Engineer: The target is a CENP-V/GFA domain-containing protein from Pseudomonadota. Target sequence: MTPRAGVTEGSCLCAEIGYEATGAPVRMMCCHCSRCRLGRAAAHATNVFFKLDQFRWVRGAALATEYKVADARFHTAAFCSRCGGKVPKPAADRGIVVVPAGSLDTDPGLRPQAHIFVADKAPWFDITGPVPQFAGMPPG
The binder is an antibody Fv, with a heavy chain (HC) and a light chain (LC). Starting sequences: VH: QVQLVQSGAEVKKPGSSVKVSCKASGGTLNYLLVSWVRQAPGQGLEWMGGISLFYRHENYAQKFQGRVTITADESSAYMELSSLRSEDTAVYYCATANEIDDSRKFDYWGQGTLVTVSS VL: DIQMTQSPSTLSASVGDRVTITCRASQNIYSYLAWYQQKPGKAPNLLIYKASTLHTGVPSRFSGSGSGTEFTLTISSLQPDDLATYYCQQDKKGFTFGQGTKVEVK

The two are predicted to dock like this:
């Protein structure tokens, strides 16, 4: 399928959930904190941030299921109830949608801008390349 | 370490508007939540609203919804309060927090800007 | 909105006393609470965040405890430099400050 200009598309593993984001992403980050690693079962969470008004579910929105970490502000797992594939999490309080980069079917047009919380990096994973690394949050 | 320097004191008439600036030096606002907190004479601290440059998103306290506008770029933040009344006489502070941090603590504060509303 | 209620409003104590300030939230805020110190004519300074984590450079005589709806700031041995007003602040949903506790040194 040829991507439409200015539209980023994604889906869960079984393709029953589909979504679109219009326009450029706000940010793209690789998070190495322990909750992100556990929540994605991966070396890190590569997140693409879109504004809430850029995003829509194309199909299967009712299959999107959340697990909220009770004592954490940002650590909500969102996944397809049929296949477990990770899907975007809207965050109205922040005006954004957090998109798991691995669920993208098209190129969002942005690359990871930083690795954050590298102090919690998995010991078996090596970060390579020129992307800046921060032990915690990027400094102000 | 970011340092926040605010614009100087203002004297305003009821019904007018004020715009207070907050300039960052020694760092950038680009990853930060910039909030505005005011303190009337002899009173406590009151959060008015903030802007996240990380998410490009503003939030306002319900009490100030419709009267306050907060804007920012990577070097400066601005708060504009309209339809001023005498009870808006206060010191106005800008303060920053890291936006992605689980705790949104305000660890850097500007020096404050006194706004006096009188006829 | 989440309301924060501090007690006492004013507190007088002698140098060396143990001082306790309490803060109650109108609903569960887990550990999303910070404490600030404000000296007269100055901006507030962060003391404690996440209920019990001491901010860098804050003297160890300050400590915080609590979770859920009940929180305490403790000064283990009051010093003359601790003359200030203390505020709690929740950051679970928006931001709400307590009304403040003025600490006076006898």
């Amino acid at each position: 399928m040829t991507p439409r200009a200015g539209v980023t598309e994604g889906s869960c593993l079984c393709a029953e959930i589909g979504y679109e984001a219009t326009g450029a992403p706000v940010r793209m980050m690789c998070c190495h904190c322990s909750r992100c690693r556990l929540g994605r079962a991966a070396a890190h969470a590569t997140n693409v941030f879109f504004k809430l008004d850029q995003f829509r579910w194309v199909r299967g929105a009712a299959l999107a299921t959340e697990y909220k970490v009770a004592d954490a502000r940002f650590h909500t797992a969102a996944f397809c109830s049929r296949c477990g594939g990770k899907v975007p999490k809207p965050a109205a309080d922040r005006g954004i949608v957090v998109v798991p980069a691995g669920s993208l079917d098209t190129d969002p047009g942005l690359r990871p801008q930083a690795h954050i919380f590298v102090a919690d990096k998995a010991p078996w994973f090596d970060i390579t390349g020129p992307v800046p690394q921060f032990a915690g949050m990027p400094p102000g | 370490q970011v340092q926040l320097v605010q614009s100087g004191a203002e004297v305003k008439k009821p019904g007018s508007s004020v715009k207070v600036s907050c300039k960052a030096s020694g760092g950038t606002l680009n990853y930060l939540l910039v909030s505005w907190v005011r303190q009337a004479p002899g009173q406590g601290l009151e959060w008015m609203g903030g802007i996240s440059l990380f998410y490009r998103h503003e939030n306002y306290a319900q009490k100030f919804q419709g009267r306050v506008t907060i804007t920012a770029d990577e070097s400066s933040a601005y708060m504009e309060l309209s339809s001023l009344r005498s009870e808006d006489t206060a010191v106005y502070y800008c303060a920053t927090a890291n936006e992605i941090d689980d705790s949104r603590k305000f660890d850097y504060w500007g020096q404050g800007t006194l706004v006096t509303v009188s006829s | 909105d989440i309301q924060m209620t501090q007690s006492p409003s004013t507190l007088s104590a002698s140098v060396g006393d143990r001082v306790t300030i309490t803060c109650r939230a109108s609903q569960n805020i887990y550990s999303y609470l910070a404490w600030y110190q404000q000296k007269p004519g100055k901006a507030p300074n962060l003391l404690i965040y996440k209920a019990s984590t001491l901010h860098t450079g804050v003297p160890s005589r300050f400590s915080g405890s609590g979770s859920g709806t009940e929180f305490t700031l403790t000064i283990s041995s009051l010093q003359p430099d601790d003359l200030a007003t203390y505020y709690c602040q929740q950051d679970k949903k928006g931001f709400t400050f307590g009304q403040g506790t003025k600490v006076e040194v006898k």
No binding has been measured in the lab here; the structures and the effects of edits on binding are all computed predictions.

Engineer: Round 1 makes three edits together, HC T28L/Y55V/R56S, counting residues sequentially along each chain. T28 is in CDR-H1, and the other two are in CDR-H2. How does the variant fare?

Analyst: It comes out far behind in the prediction, so the starting design remains the incumbent. There, Y55 rests against the target's F49, R94 and I96 and hydrogen-bonds to R94. R56 lies against V26, while its backbone bonds to K51. T28 touches G140 and shares a backbone-to-backbone hydrogen bond with it. The model cannot settle the variant on the target, so there are no new contacts to read. One likely factor is that valine lacks both tyrosine's aromatic ring and its hydroxyl, but the three edits can't be separated.

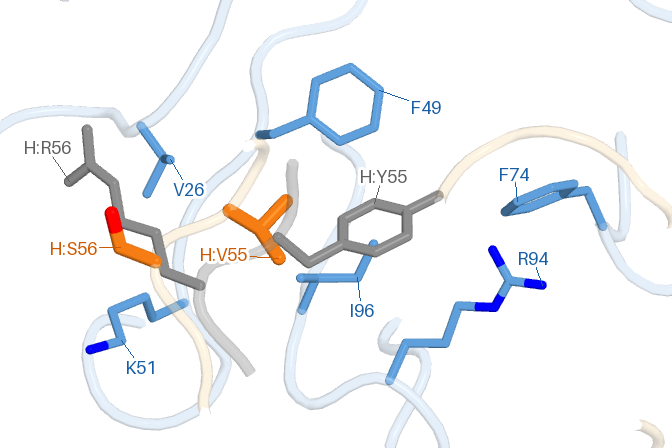
HC Y55V and R56S in close-up, old side chains gray, new ones orange, and target residues, including V26, F49, K51 and R94, blue. Here and below, any dashes link polar atoms that lie close in one sampled model; a bond that most other predictions lack is treated as absent in the text.

Engineer: Round 2 returns to the starting design and tries HC G27R/F54D with LC Y32A. What do those residues do beforehand, and does the change help?

Analyst: The trio is computed to be strongly unfavorable, and the incumbent stands. HC F54, in CDR-H2, covers the target's R27, M29 and F49, and its backbone bonds to R27. LC Y32, in CDR-L1, touches D71, A72 and R73, and its side chain hydrogen-bonds to their backbones. HC G27 has only a slight brush with G140. Again the variant gets no reliable placement. Aspartate and alanine both give up an aromatic ring, which probably costs contact area, though the share of each edit is unknown.

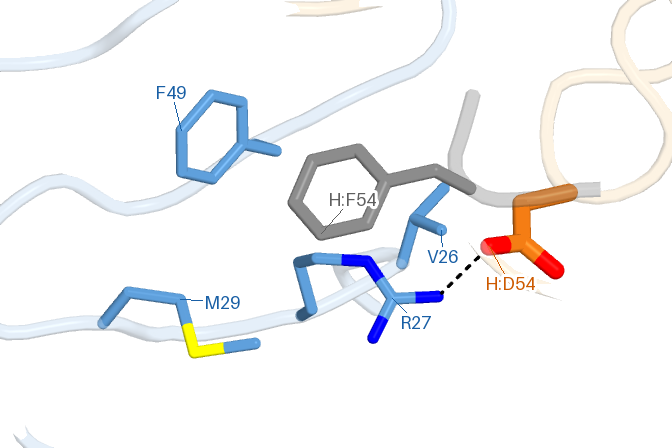
HC F54D in close-up, with the target's V26, R27, M29 and F49.

Engineer: Round 3 is a single edit in CDR-H2, HC R56Q. Glutamine is still polar, but it is shorter and uncharged. Is that enough?

Analyst: No, it is expected to reduce affinity by a large margin, and R56 stays. In the incumbent, the arginine side chain lies along the target's V26. The hydrogen bond to K51 comes from the residue's backbone, which glutamine also has, so losing it is not a given. With no trustworthy pose for the variant, the contacts don't explain why the drop is so large.

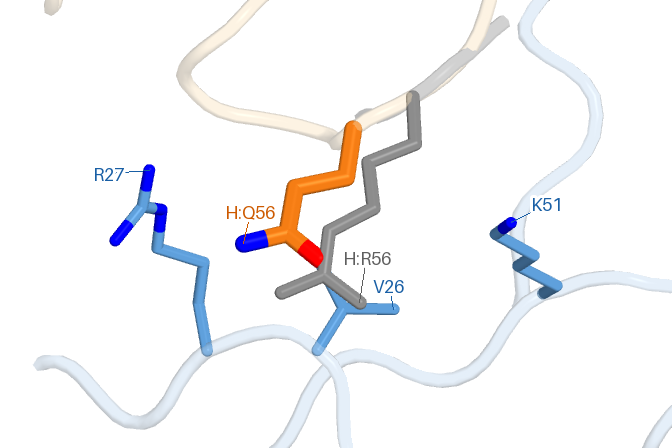
HC R56Q in close-up, with the target's V26, R27 and K51.

Engineer: In round 4, HC L32E puts a negative charge in CDR-H1, where a leucine sits against the target's G140. Does the site accept it?

Analyst: The edit comes out far behind in the prediction, and L32 is kept. Leucine's role is a modest one, a nonpolar contact with G140 at the target's C-terminal end. The glutamate variant isn't placed with any confidence. A plausible reason is that a charged side chain loses out when it is buried against a glycine that offers no opposite charge.

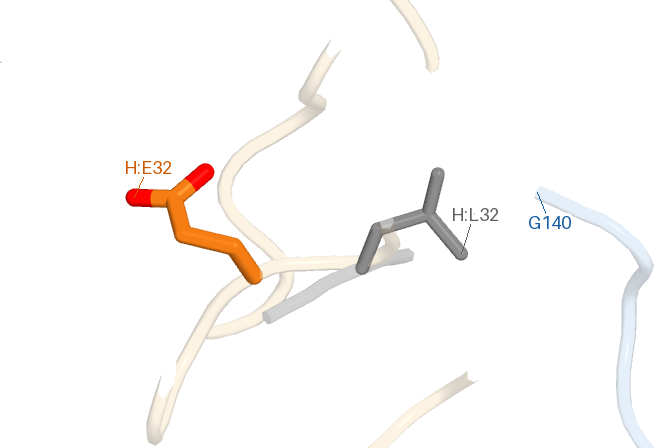
HC L32E in close-up, with the target's G140.

Engineer: Round 5 moves to CDR-H3 with HC D102E. The charge is unchanged and the side chain is one carbon longer. What does the extra length do?

Analyst: It is expected to enhance affinity, a plain gain, and E102 becomes part of the incumbent. The original D102 makes two kinds of hydrogen bond with the target's R73, one from its own backbone and one from its side chain to R73's backbone. E102 keeps both, adds a salt bridge with R35, and now touches A72 and R73. The longer acid probably reaches a positive charge that aspartate does not. As this is a single edit, the gain can be credited to it.

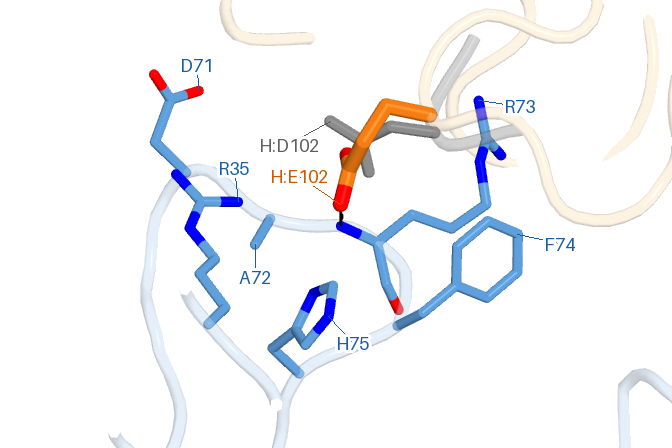
HC D102E in close-up, with target residues including R35, A72, R73 and F74.

Engineer: Round 6 builds on E102 with HC I100F and LC Y32R/D91G. I100 is in CDR-H3, and D91 is in CDR-L3. How does the set score?

Analyst: It is computed to be highly unfavorable, so none of the three is adopted. Before the change, HC I100 rests on the target's M137. LC Y32 touches R73 and hydrogen-bonds through its side chain to the backbones of D71 and R73. LC D91 forms a salt bridge with R73, plus a hydrogen bond from its backbone. The variant has no dependable pose. The light-chain edits remove a negative charge near R73 and add a positive one, which likely creates repulsion, but the effect of I100F can't be separated out.

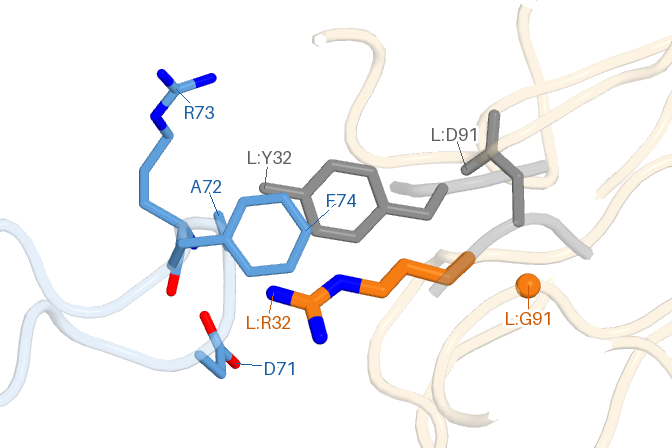
LC Y32R and D91G in close-up, with the target's D71, A72, R73 and F74.

Engineer: Round 7 combines HC R56Q/N98H with LC Y32F. Phenylalanine keeps the ring of Y32 and drops only the hydroxyl. Is this gentler set tolerated?

Analyst: It falls far behind in the prediction, and the incumbent is unchanged. HC N98, in CDR-H3, touches the target's M137, while R56 and LC Y32 have the roles already described. Once more the model commits to no pose. Without its hydroxyl, residue 32 can't make its side-chain hydrogen bonds to the backbones of D71 and R73, which may contribute. The result still belongs to the set, and says nothing about N98H by itself.

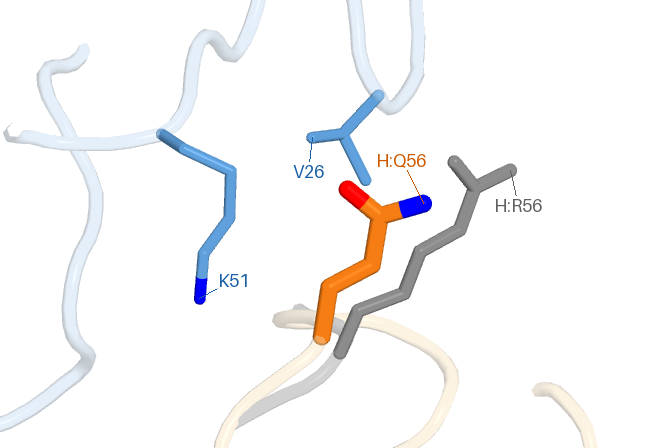
HC R56Q in close-up, the variant laid onto the earlier design's pose, with the target's V26 and K51.

Engineer: Round 8 is HC E99A alone, in CDR-H3. That glutamate only grazes the target's F74 and R94. Does removing it matter?

Analyst: By computation it matters a great deal: the edit is strongly unfavorable, and E99 stays. The contacts don't account for it. The glutamate makes no hydrogen bond or salt bridge with the target, and the alanine variant has no firm pose to compare.

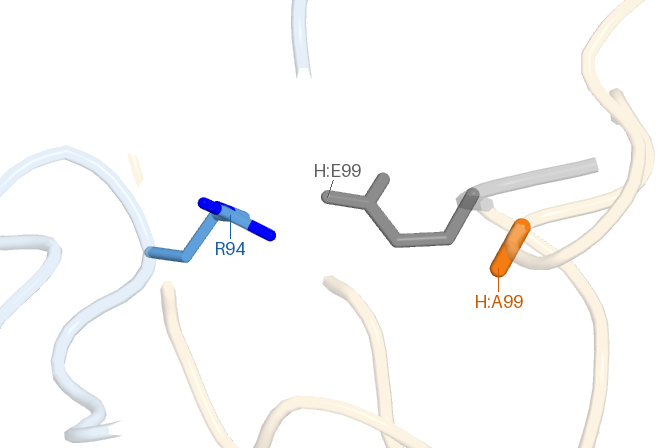
HC E99A in close-up, the variant laid onto the earlier design's pose, with the target's R94.

Engineer: Round 9 tests HC R56Q by itself again, this time with E102 in place. Does the better CDR-H3 rescue it?

Analyst: It doesn't; the edit is expected to reduce affinity sharply, and R56 remains. Here too the arginine sits against the target's V26 with its backbone bonded to K51, and the glutamine version finds no secure placement. So on this incumbent, R56Q is enough to cause a large predicted loss without any partner edits. The reason is still not visible in the contacts.

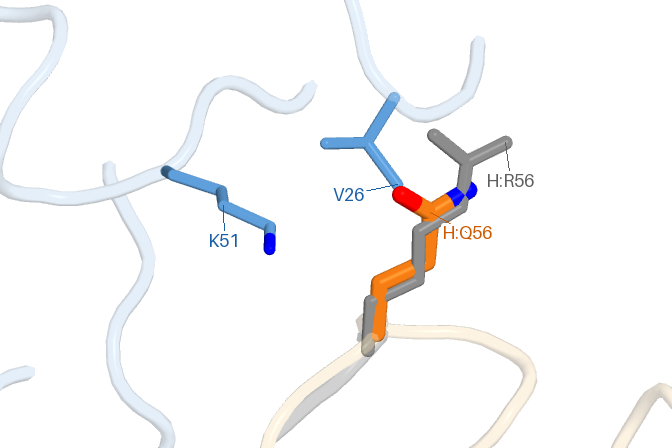
HC R56Q in close-up, with the target's V26 and K51.

Engineer: Round 10 changes HC N98H/I100L in CDR-H3 and LC K93D in CDR-L3. Both heavy-chain residues rest on the target's M137, and K93 has no steady contact. What comes of it?

Analyst: The combination comes out ahead in the prediction, a plain gain, and all three edits join the incumbent. H98 still touches M137 and now hydrogen-bonds through its side chain to the backbone of P138. L100 covers both M137 and P138. Nearby, E102 picks up contact with F74 and a side-chain hydrogen bond to its backbone. There are costs: HC N30 loses its hydrogen bonds to R27, and F54 no longer touches F49. The fuller contact with M137 and P138 probably outweighs them. LC D93 shows no steady contact, so its part is unclear.

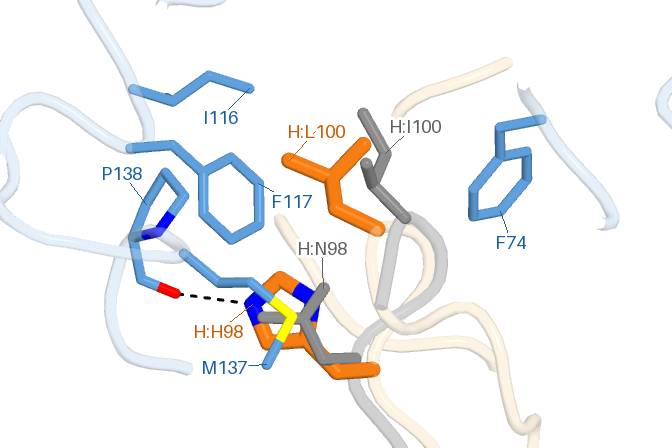
HC I100L and N98H in close-up, with target residues including M137 and P138.

Engineer: Round 11 puts HC R56Q/E99A and LC Y32F onto this new incumbent. Does it hold up?

Analyst: This set is computed to be far worse, and it is dropped. The model does place it, but in a different pose. Q56 leaves the target's V26 for F74, A99 just grazes G140, and LC F32 touches P139 instead of R73. The hydrogen bond from LC Y32 to R73's backbone is gone, as expected without the hydroxyl. Because the whole binder shifts, the loss can't be pinned on one residue.

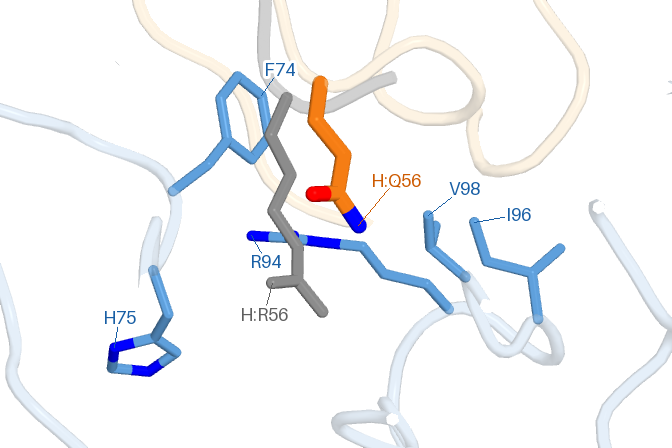
HC R56Q in close-up, the old binder laid onto the new pose, with target residues including F74, H75 and R94.

Engineer: Round 12 pairs HC L32Y/R56Q with LC K92D, a CDR-L3 residue that only skims the target's R73. Where does that land?

Analyst: It lands level with the incumbent in the prediction, so nothing is carried forward. Y32 on the heavy chain still touches G140, and Q56 still lies against V26, but the backbone bond to K51 disappears. HC T28 also loses its backbone bond with G140, and LC D92 gains nothing firm. So R56Q is not ruinous in every setting, though the partner edits could be masking a cost. An uncharged tyrosine seems to suit the spot by G140 better than glutamate does.

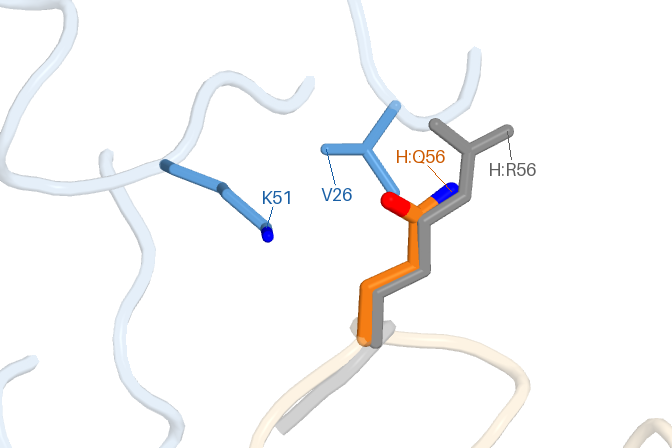
HC R56Q in close-up, with the target's V26 and K51.

Engineer: Round 13 leaves R56 and L32 alone and makes HC E99A with LC K92D/G94L. What is the verdict on this group?

Analyst: It is expected to enhance affinity, again a plain gain, and the three edits enter the incumbent. A99 still only grazes the target's F74, and L94 has no steady contact. D92 now makes a backbone hydrogen bond to R73, and HC E102 gains a hydrogen bond to H75. HC R104 also ends up near R94, a like charge that probably doesn't help. Swapping a positive residue for a negative one beside R73 is a reasonable partial explanation. E99A does badly alone in round 8, on an earlier incumbent, so its effect seems to depend on context.

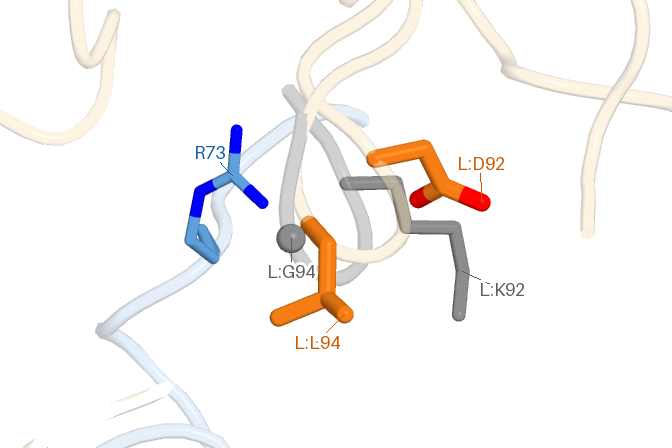
LC K92D and G94L in close-up, with the target's R73.

Engineer: Round 14 is HC T28Y, a single edit in CDR-H1. Does a large aromatic gain anything over threonine at G140?

Analyst: It makes no real difference in the prediction, so T28 stays. Threonine touches the target's G140 and shares a backbone-to-backbone hydrogen bond with it. Tyrosine loses that bond and keeps only a faint contact, yet the predicted result holds steady. The contacts don't show what makes up for the loss.

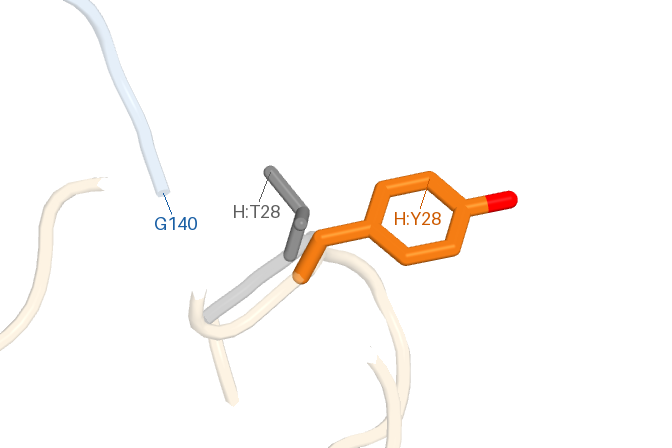
HC T28Y in close-up, with the target's G140.

Engineer: Which design is best overall, then?

Analyst: The round 13 design, predicted to be far better than the start. It carries HC D102E/N98H/I100L/E99A and LC K93D/K92D/G94L. Final sequences: VH: QVQLVQSGAEVKKPGSSVKVSCKASGGTLNYLLVSWVRQAPGQGLEWMGGISLFYRHENYAQKFQGRVTITADESSAYMELSSLRSEDTAVYYCATAHALDESRKFDYWGQGTLVTVSS VL: DIQMTQSPSTLSASVGDRVTITCRASQNIYSYLAWYQQKPGKAPNLLIYKASTLHTGVPSRFSGSGSGTEFTLTISSLQPDDLATYYCQQDDDLFTFGQGTKVEVK

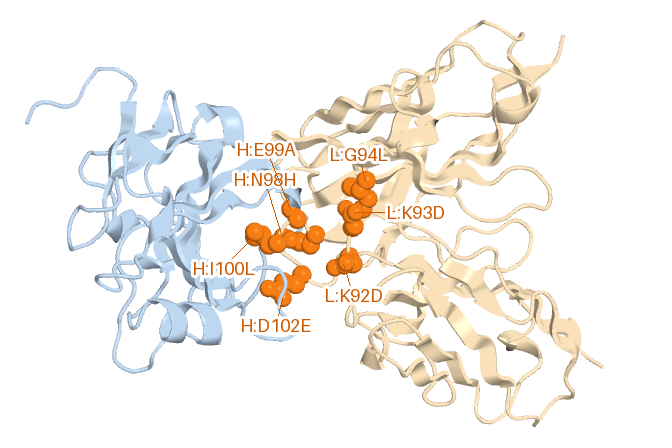
The whole final complex, target pale blue and binder pale orange, with the side chains that differ from the start as orange spheres.

Engineer: What does this target want from a binder?

Analyst: The predictions favor acids around the target's R73. HC 102 is the clearest case: glutamate beats aspartate in a single edit, and in the final model it bonds to R73, F74 and H75, although the salt bridge with R35 is no longer there. LC D91 pairs with R73, and D92 bonds to it through its backbone. Extra positive charge here looks risky. LC 32 appears to want tyrosine, whose side chain bonds to R73's backbone; alanine, arginine and phenylalanine all appear in losing sets, though never alone.

Against M137 and P138, the predictions favor histidine at HC 98 and leucine at HC 100, tested only together. Along V26, R27, M29 and R94, they favor keeping the aromatics F54 and Y55 in CDR-H2, with the caution that their replacements always came with other edits. R56 is best kept: glutamine does badly alone twice, yet is tolerated in one combination.

By G140, HC 32 should avoid glutamate, while leucine works and tyrosine seems acceptable. HC 28 tolerates threonine or tyrosine. HC 99 calls for care, since alanine fails alone but sits in the best design.